# Reading a nanobody interface with a phage protein, swap by swap

The target, a phage protein: MASTHKQDKRAARAKTKAKQNRVKRAAPEVELDPNDQRIDFESVDLTDLFKLMRDAEAISQQAMCKAFLSHPLLVLVFEQEGEEGAMDFILAALMEYREWSAGADETQALAWIESAEFQTDYVAASDEIAADNA

The starting nanobody: ELQLVESGGGLVQAGGSLTVSCAASGRTLSNLNMGWSRQAPGKERELVAVIDDDGNILYADTVKGRFTISRDNAKNTLYLQMNSLKPEDTAMYYCAAWPENYLREIYWGQGTQVTVSG

Modelled complex:
């Protein structure tokens, strides 16, 4: 319950930030610290990830979440951004997936992510990954 | 300890092709995710391609259709075939490897320079 409310708050913030970042990938160059080795993930073509997720979703929504969360791209995102920063990426990617897979608009995609059914399946997938890594 | 060494960078004309390689030593590549990133002067480092140990692949938008990542486990080597090169592909290219579970063990190469003229 507490994690669901925190996810909702982070989801709304991350959606705005991730959408802005995708729009800005063609924007003027920002000033960079020359020692900064951070990787920009927002320019990655997620279509092949989405195909894996769609194939897994034919089995179940939990399997789709597991395919997503265990993907090597997500592992890199967790390393670079930490758990809180990764949630921003996760929200944006899941919204984009729902738009791609189901034709949902932004409001519908967010409602899907916030639904009790989705949250239950997402948490179950996360628990599976943790058990597999234990 | 895993060590990664990139090679094959150089100067190439726009429209040309080049393959960069990443040779691993110290351990086999099995059960590792691998990838390429690049950094042009004055720009953020960006992910170019990722390949998992099952062979599932992602590419950056800007290279999809032109670049091909592959791995040869017998030679313990990762490749990036770059076709239809553009001046904006000019960058230092870095190889990376990481285990499926936790990323505290990301291994990076030293980079190989690719310069596309014209």
């Amino acid at each position: 319950m507490a994690s669901t409310h925190k996810q909702d708050k982070r989801a709304a913030r991350a959606k705005t930030k991730a959408k802005q970042n995708r729009v800005k990938r063609a924007a003027p160059e920002v000033e960079l610290d020359p020692n900064d080795q951070r990787i920009d993930f927002e320019s990655v073509d997620l279509t092949d990830l989405f195909k894996l997720m769609r194939d897994a979703e034919a089995i179940s929504q939990q399997a789709m979440c597991k395919a997503f969360l265990s993907h090597p791209l997500l592992v890199l995102v967790f390393e670079q951004e930490g758990e809180e920063g990764a949630m921003d990426f996760i929200l944006a990617a899941l919204m984009e997936y729902r738009e791609w897979s189901a034709g949902a608009d932004e409001t519908q995609a967010l409602a899907w992510i916030e639904s009790a059914e989705f949250q239950t399946d997402y948490v179950a997938a996360s628990d599976e990954i943790a058990a597999d890594n234990a | 300890e895993l060590q990664l060494v990139e090679s094959g960078g150089g100067l190439v004309q726009a429209g040309g092709s080049l393959t960069v390689s990443c040779a691993a030593s110290g351990r086999t590549l099995s059960n590792l995710n691998m990838g390429w990133s690049r950094q042009a002067p004055g720009k953020e480092r960006e992910l170019v391609a990722v390949i998992d140990d099952d062979g599932n692949i992602l590419y950056a938008d800007t290279v999809k259709g032109r670049f091909t990542i592959s791995r040869d486990n017998a030679k313990n080597t990762l490749y990036l075939q770059m076709n239809s090169l553009k001046p904006e592909d000019t960058a230092m290219y870095y190889c990376a490897a990481w285990p499926e579970n936790y990323l505290r063990e990301i291994y990076w190469g030293q980079g190989t320079q690719v310069t596309v003229s014209g």

The site combines a target loop, roughly Gln37 to Asp45, with helices that present hydrophobic Pro72, Val75 and Leu76 near acidic Glu79. The binder covers it with framework residues and its CDR loops.

All structures and outcomes here are computed, not measured. Numbering is sequential along each chain, rather than by antibody convention. Swapped residues are always the binder's, and their contact partners the target's.

## L58H + Y59I + L103D

In CDR2, Leu58 nestles among Val44, Asp48, Leu49, His71 and Leu73, while Tyr59 shares a backbone hydrogen bond with Asp45. CDR3's Leu103 grazes Val75 and Glu79. Rate these swaps: helps, hurts, or neutral?

Result: Hurts, by prediction. No reliable pose emerges. Histidine may suit the largely hydrophobic pocket poorly, but no swap is isolated.

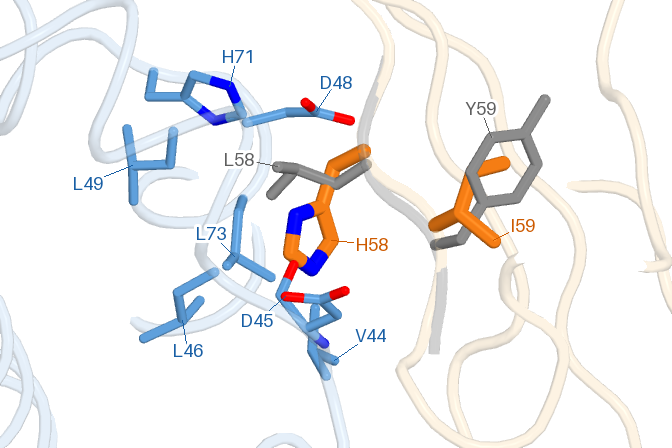
L58H + Y59I on the earlier pose, old side chains gray and new orange, with target residues including Val44, Leu49 and Leu73 blue. Dashes in these pictures mark polar contacts in a single prediction; a bond that most other predictions lack is treated as absent in the text.

## E105G

CDR3's Glu105 has no consistent partner. Can the E105G variant out-bind the running best, still the starting nanobody?

Result: Yes, it is predicted to, and becomes the running best. Gly105's backbone hydrogen-bonds to Glu79. Shedding a negative charge or gaining flexibility may let the loop approach.

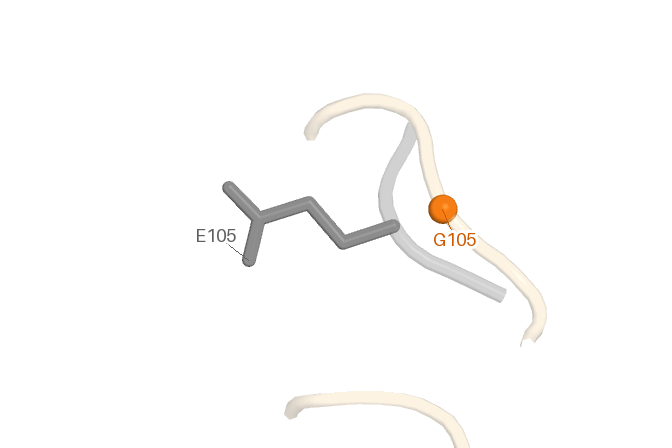
E105G, with the old binder laid onto the new pose and no target residue near enough to draw.

## D52Y

CDR2's Asp52 rests against Pro72. Would you expect D52Y to destabilise the complex?

Result: Yes, severe destabilisation is predicted. The binder cannot be placed with confidence, perhaps because tyrosine needs more room than Pro72 allows.

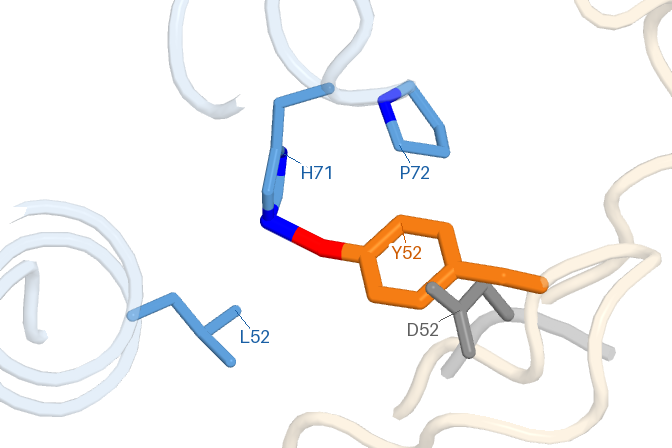
D52Y beside target Leu52, His71 and Pro72.

## W98L

CDR3's Trp98 covers Pro72, Val75 and Leu76 and hydrogen-bonds to Pro72's backbone. Rate W98L: helps, hurts, or neutral?

Result: It hurts predicted binding badly, leaving no dependable pose. Leucine is hydrophobic too, but tryptophan's broad ring and NH donor probably matter.

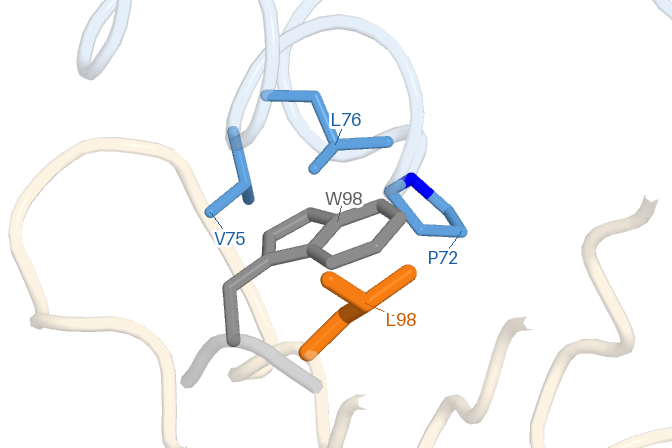
W98L against target Pro72, Val75 and Leu76.

## W98F

Phenylalanine keeps an aromatic ring where Trp98 meets that same patch. Can the W98F variant out-bind the running best?

Result: No, its computed binding falls far short, and its placement is uncertain. Aromatic character alone seems insufficient.

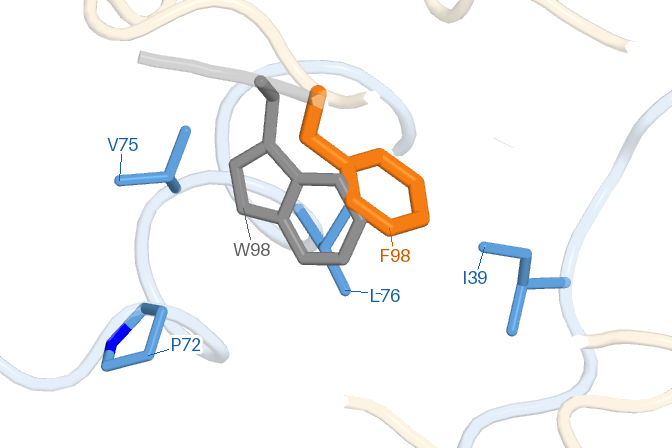
W98F with target Ile39, Pro72, Val75 and Leu76.

## L58I

Leu58 fills the pocket that includes Val44, Leu49 and Leu73. Would you expect its isomer, isoleucine, to destabilise the complex?

Result: Yes, greatly, according to the prediction. No convincing pose appears. Branching nearer the backbone may spoil a close fit.

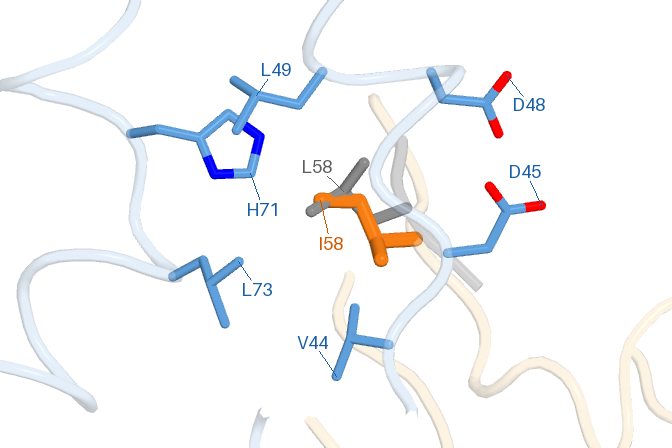
L58I among target Val44, Leu49, His71 and Leu73.

## Y59F

Tyr59 holds Asp45 backbone to backbone. Rate Y59F, which removes its hydroxyl: helps, hurts, or neutral?

Result: Neutral, as modelled, so the running best keeps tyrosine. The backbone bond survives, presumably because it needs no hydroxyl.

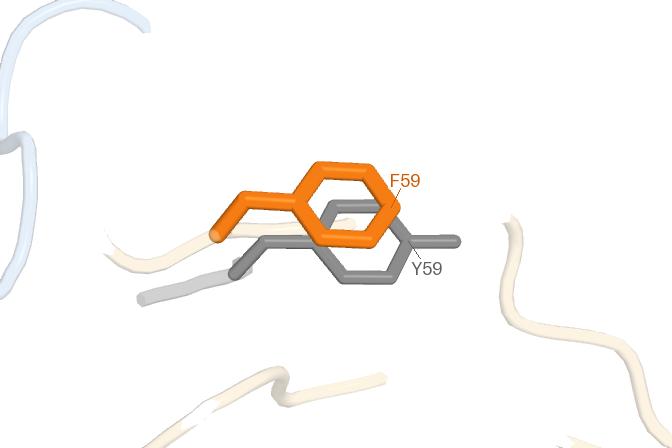
Y59F, with no target residue near enough to draw.

## N56I + L58H + Y102N

CDR2's Asn56 touches Leu52, Leu58 occupies its pocket, and CDR3's Tyr102 lies against Val75 and Phe78. Can this variant out-bind the running best?

Result: No, it is predicted to fall far short, without a trustworthy pose. Hydrophobic contact may suffer at positions 58 and 102, though the effects cannot be separated.

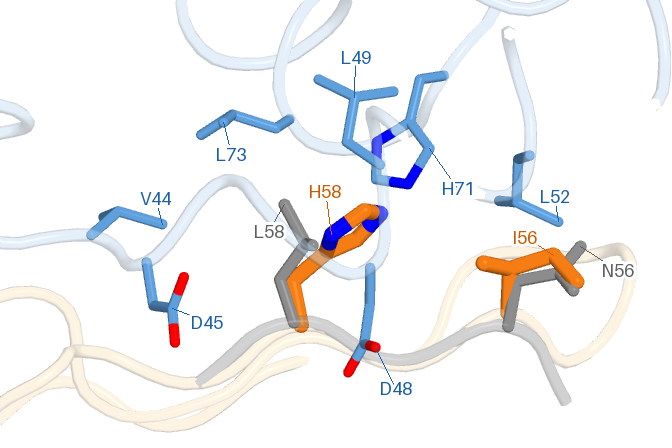
N56I + L58H on the earlier pose, near target Val44, Leu49, Leu52 and Leu73.

## E100K

CDR3's Glu100 only brushes Val75 and Asn133. Would you expect reversing its charge to destabilise the complex?

Result: No, strong stabilisation is predicted, and E100K joins E105G in the running best. Lys100's backbone hydrogen-bonds to Asn133. Its neighbours gain hydrogen bonds too: Asn101 to Asn133's backbone, Tyr102 to Leu69's backbone, and Arg104, through its own backbone, to Glu79. No new salt bridge appears, so reduced repulsion from this acidic target may be letting the whole loop settle.

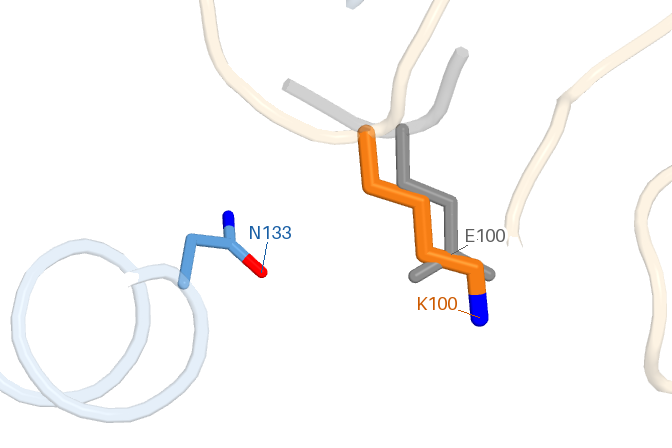
E100K beside target Asn133.

## W98F alongside Lys100

Trp98 now touches Glu79 as well as Pro72, Val75 and Leu76. Rate W98F here: helps, hurts, or neutral?

Result: Hurts, with a large predicted loss. Phe98 still meets the hydrophobic trio but loses the Glu79 contact and the hydrogen bond to Pro72, suggesting that tryptophan's reach or its NH matters.

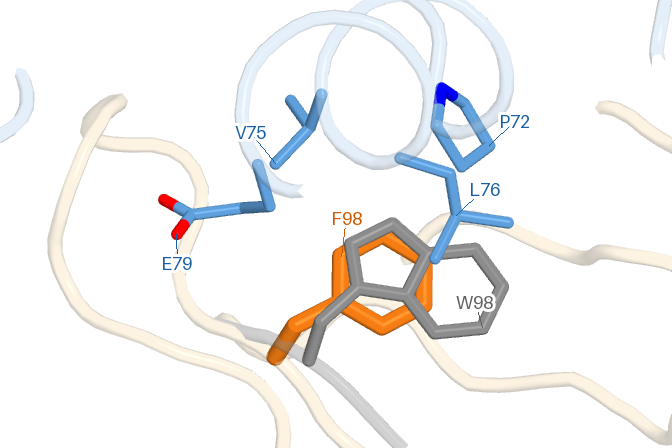
W98F with target Pro72, Val75, Leu76 and Glu79.

## W98F + Y102K + L103E

Trp98 bonds to Pro72; Tyr102 bonds to Leu69 and touches Val75 and Phe78; Leu103 touches Gly82, its backbone bonding to Glu79. Can this variant out-bind the running best?

Result: No, its modelled binding falls short. Phe98 keeps hydrophobic contact without the bond, Lys102 has no stable partner, Glu103 merely skims Glu79, and binder Arg104 loses its bond there. These contacts do not explain why the loss is smaller than with W98F alone.

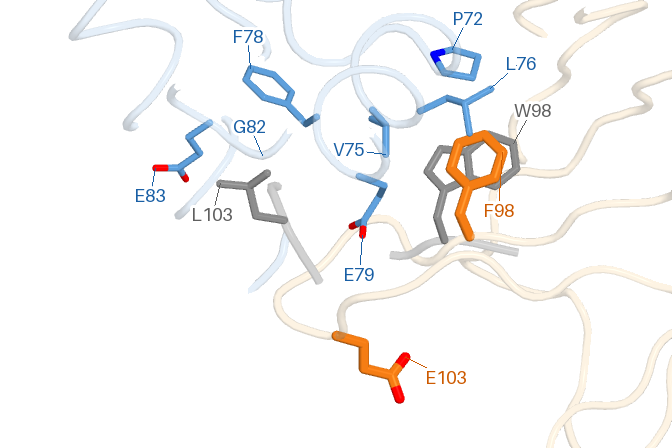
W98F + L103E near target Pro72, Val75, Glu79 and Gly82.

## W98S

Serine offers a small hydrogen-bond donor where Trp98 bonds to Pro72 and covers the helix. Would you expect W98S to destabilise the complex?

Result: Yes, the predicted loss is large, and no credible pose remains. Serine is probably too short for either job.

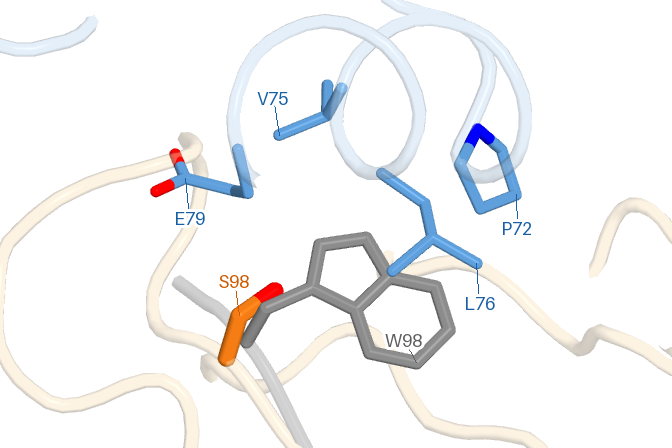
W98S on the earlier pose, with target Pro72, Val75, Leu76 and Glu79.

## I57T + R104S + I106V

CDR2's Ile57 grazes Asp48. In CDR3, Arg104's backbone bonds to Glu79, and Ile106 leans on Leu76 and Glu79. Rate these swaps: helps, hurts, or neutral?

Result: Helps, by prediction, and all three enter the running best. Each position keeps its partners, so those contacts leave the gain unexplained, and no single swap earns the credit.

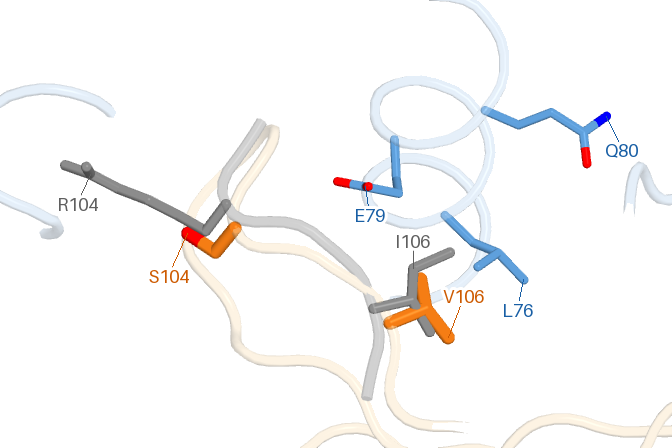
R104S + I106V beside target Leu76, Glu79 and Gln80.

## L58F + Y59F + L103V

Leu58's pocket now includes Leu46, Tyr59 still bonds to Asp45, and Leu103 lightly contacts Phe78, Glu79 and Gly82. Can this variant out-bind the running best?

Result: No, it is expected to fall far short, with its pose unresolved. Crowding by Phe58 is plausible, since Y59F alone is neutral in an earlier variant, but L103V may contribute.

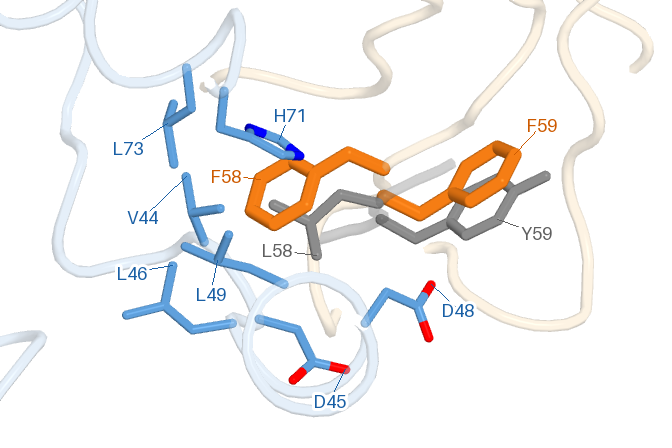
L58F + Y59F near target Val44, Asp45, Leu46, Leu49 and Leu73.

## V106D

Val106 sits against Leu76 and Glu79. Would you expect V106D to destabilise the complex?

Result: Yes, computed stability drops sharply, and no reliable pose is found. Aspartate probably suits neither the hydrophobic leucine nor the like-charged glutamate.

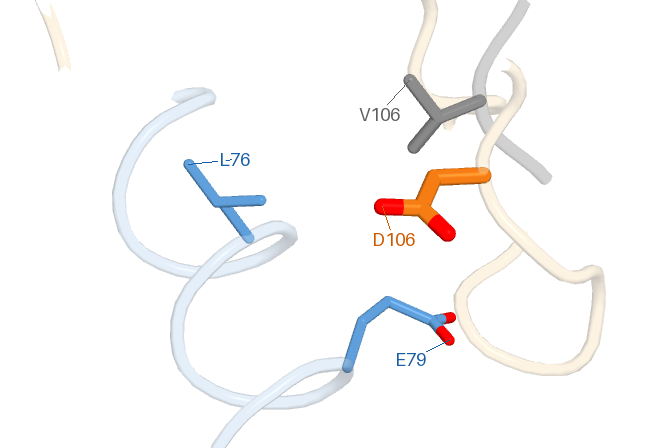
V106D against target Leu76 and Glu79.

## I57T + E100K + R104S + E105G + I106V

The best design overall, predicted to bind far better than the start: ELQLVESGGGLVQAGGSLTVSCAASGRTLSNLNMGWSRQAPGKERELVAVIDDDGNTLYADTVKGRFTISRDNAKNTLYLQMNSLKPEDTAMYYCAAWPKNYLSGVYWGQGTQVTVSG

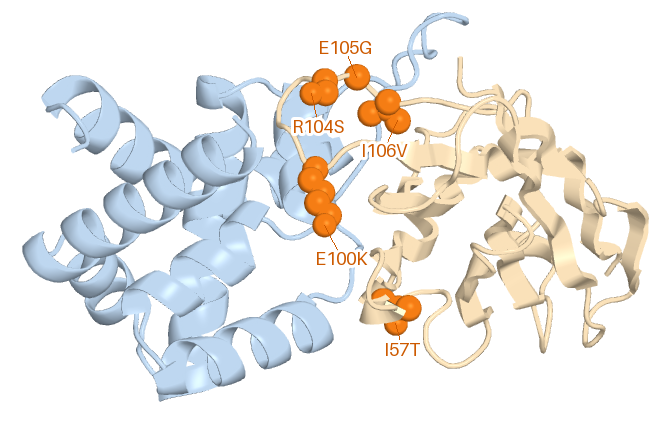
The final complex, target pale blue and binder pale orange, with side chains changed from the start as orange spheres.

So what does this target want? The predictions favor two closely fitted binder anchors: leucine at 58, in the pocket around target Val44, Leu49 and Leu73, and tryptophan at 98, covering target Pro72, Val75 and Leu76 while donating a hydrogen bond.

In CDR3, they favor lysine at 100 and glycine at 105 over glutamate, and a hydrophobic side chain at 106. Thr57, Ser104 and Val106 are supported only as a group. The modelled interface also uses binder Tyr102 against target Val75 and Phe78, backbone bonds from binder Arg45, Tyr59 and Asp61 to the target loop, and salt bridges from binder Lys64 to target Asp45 and Asp48.

The predictions argue against a bulky ring at 52, a negative charge at 106, and replacing either anchor, even with a close chemical relative.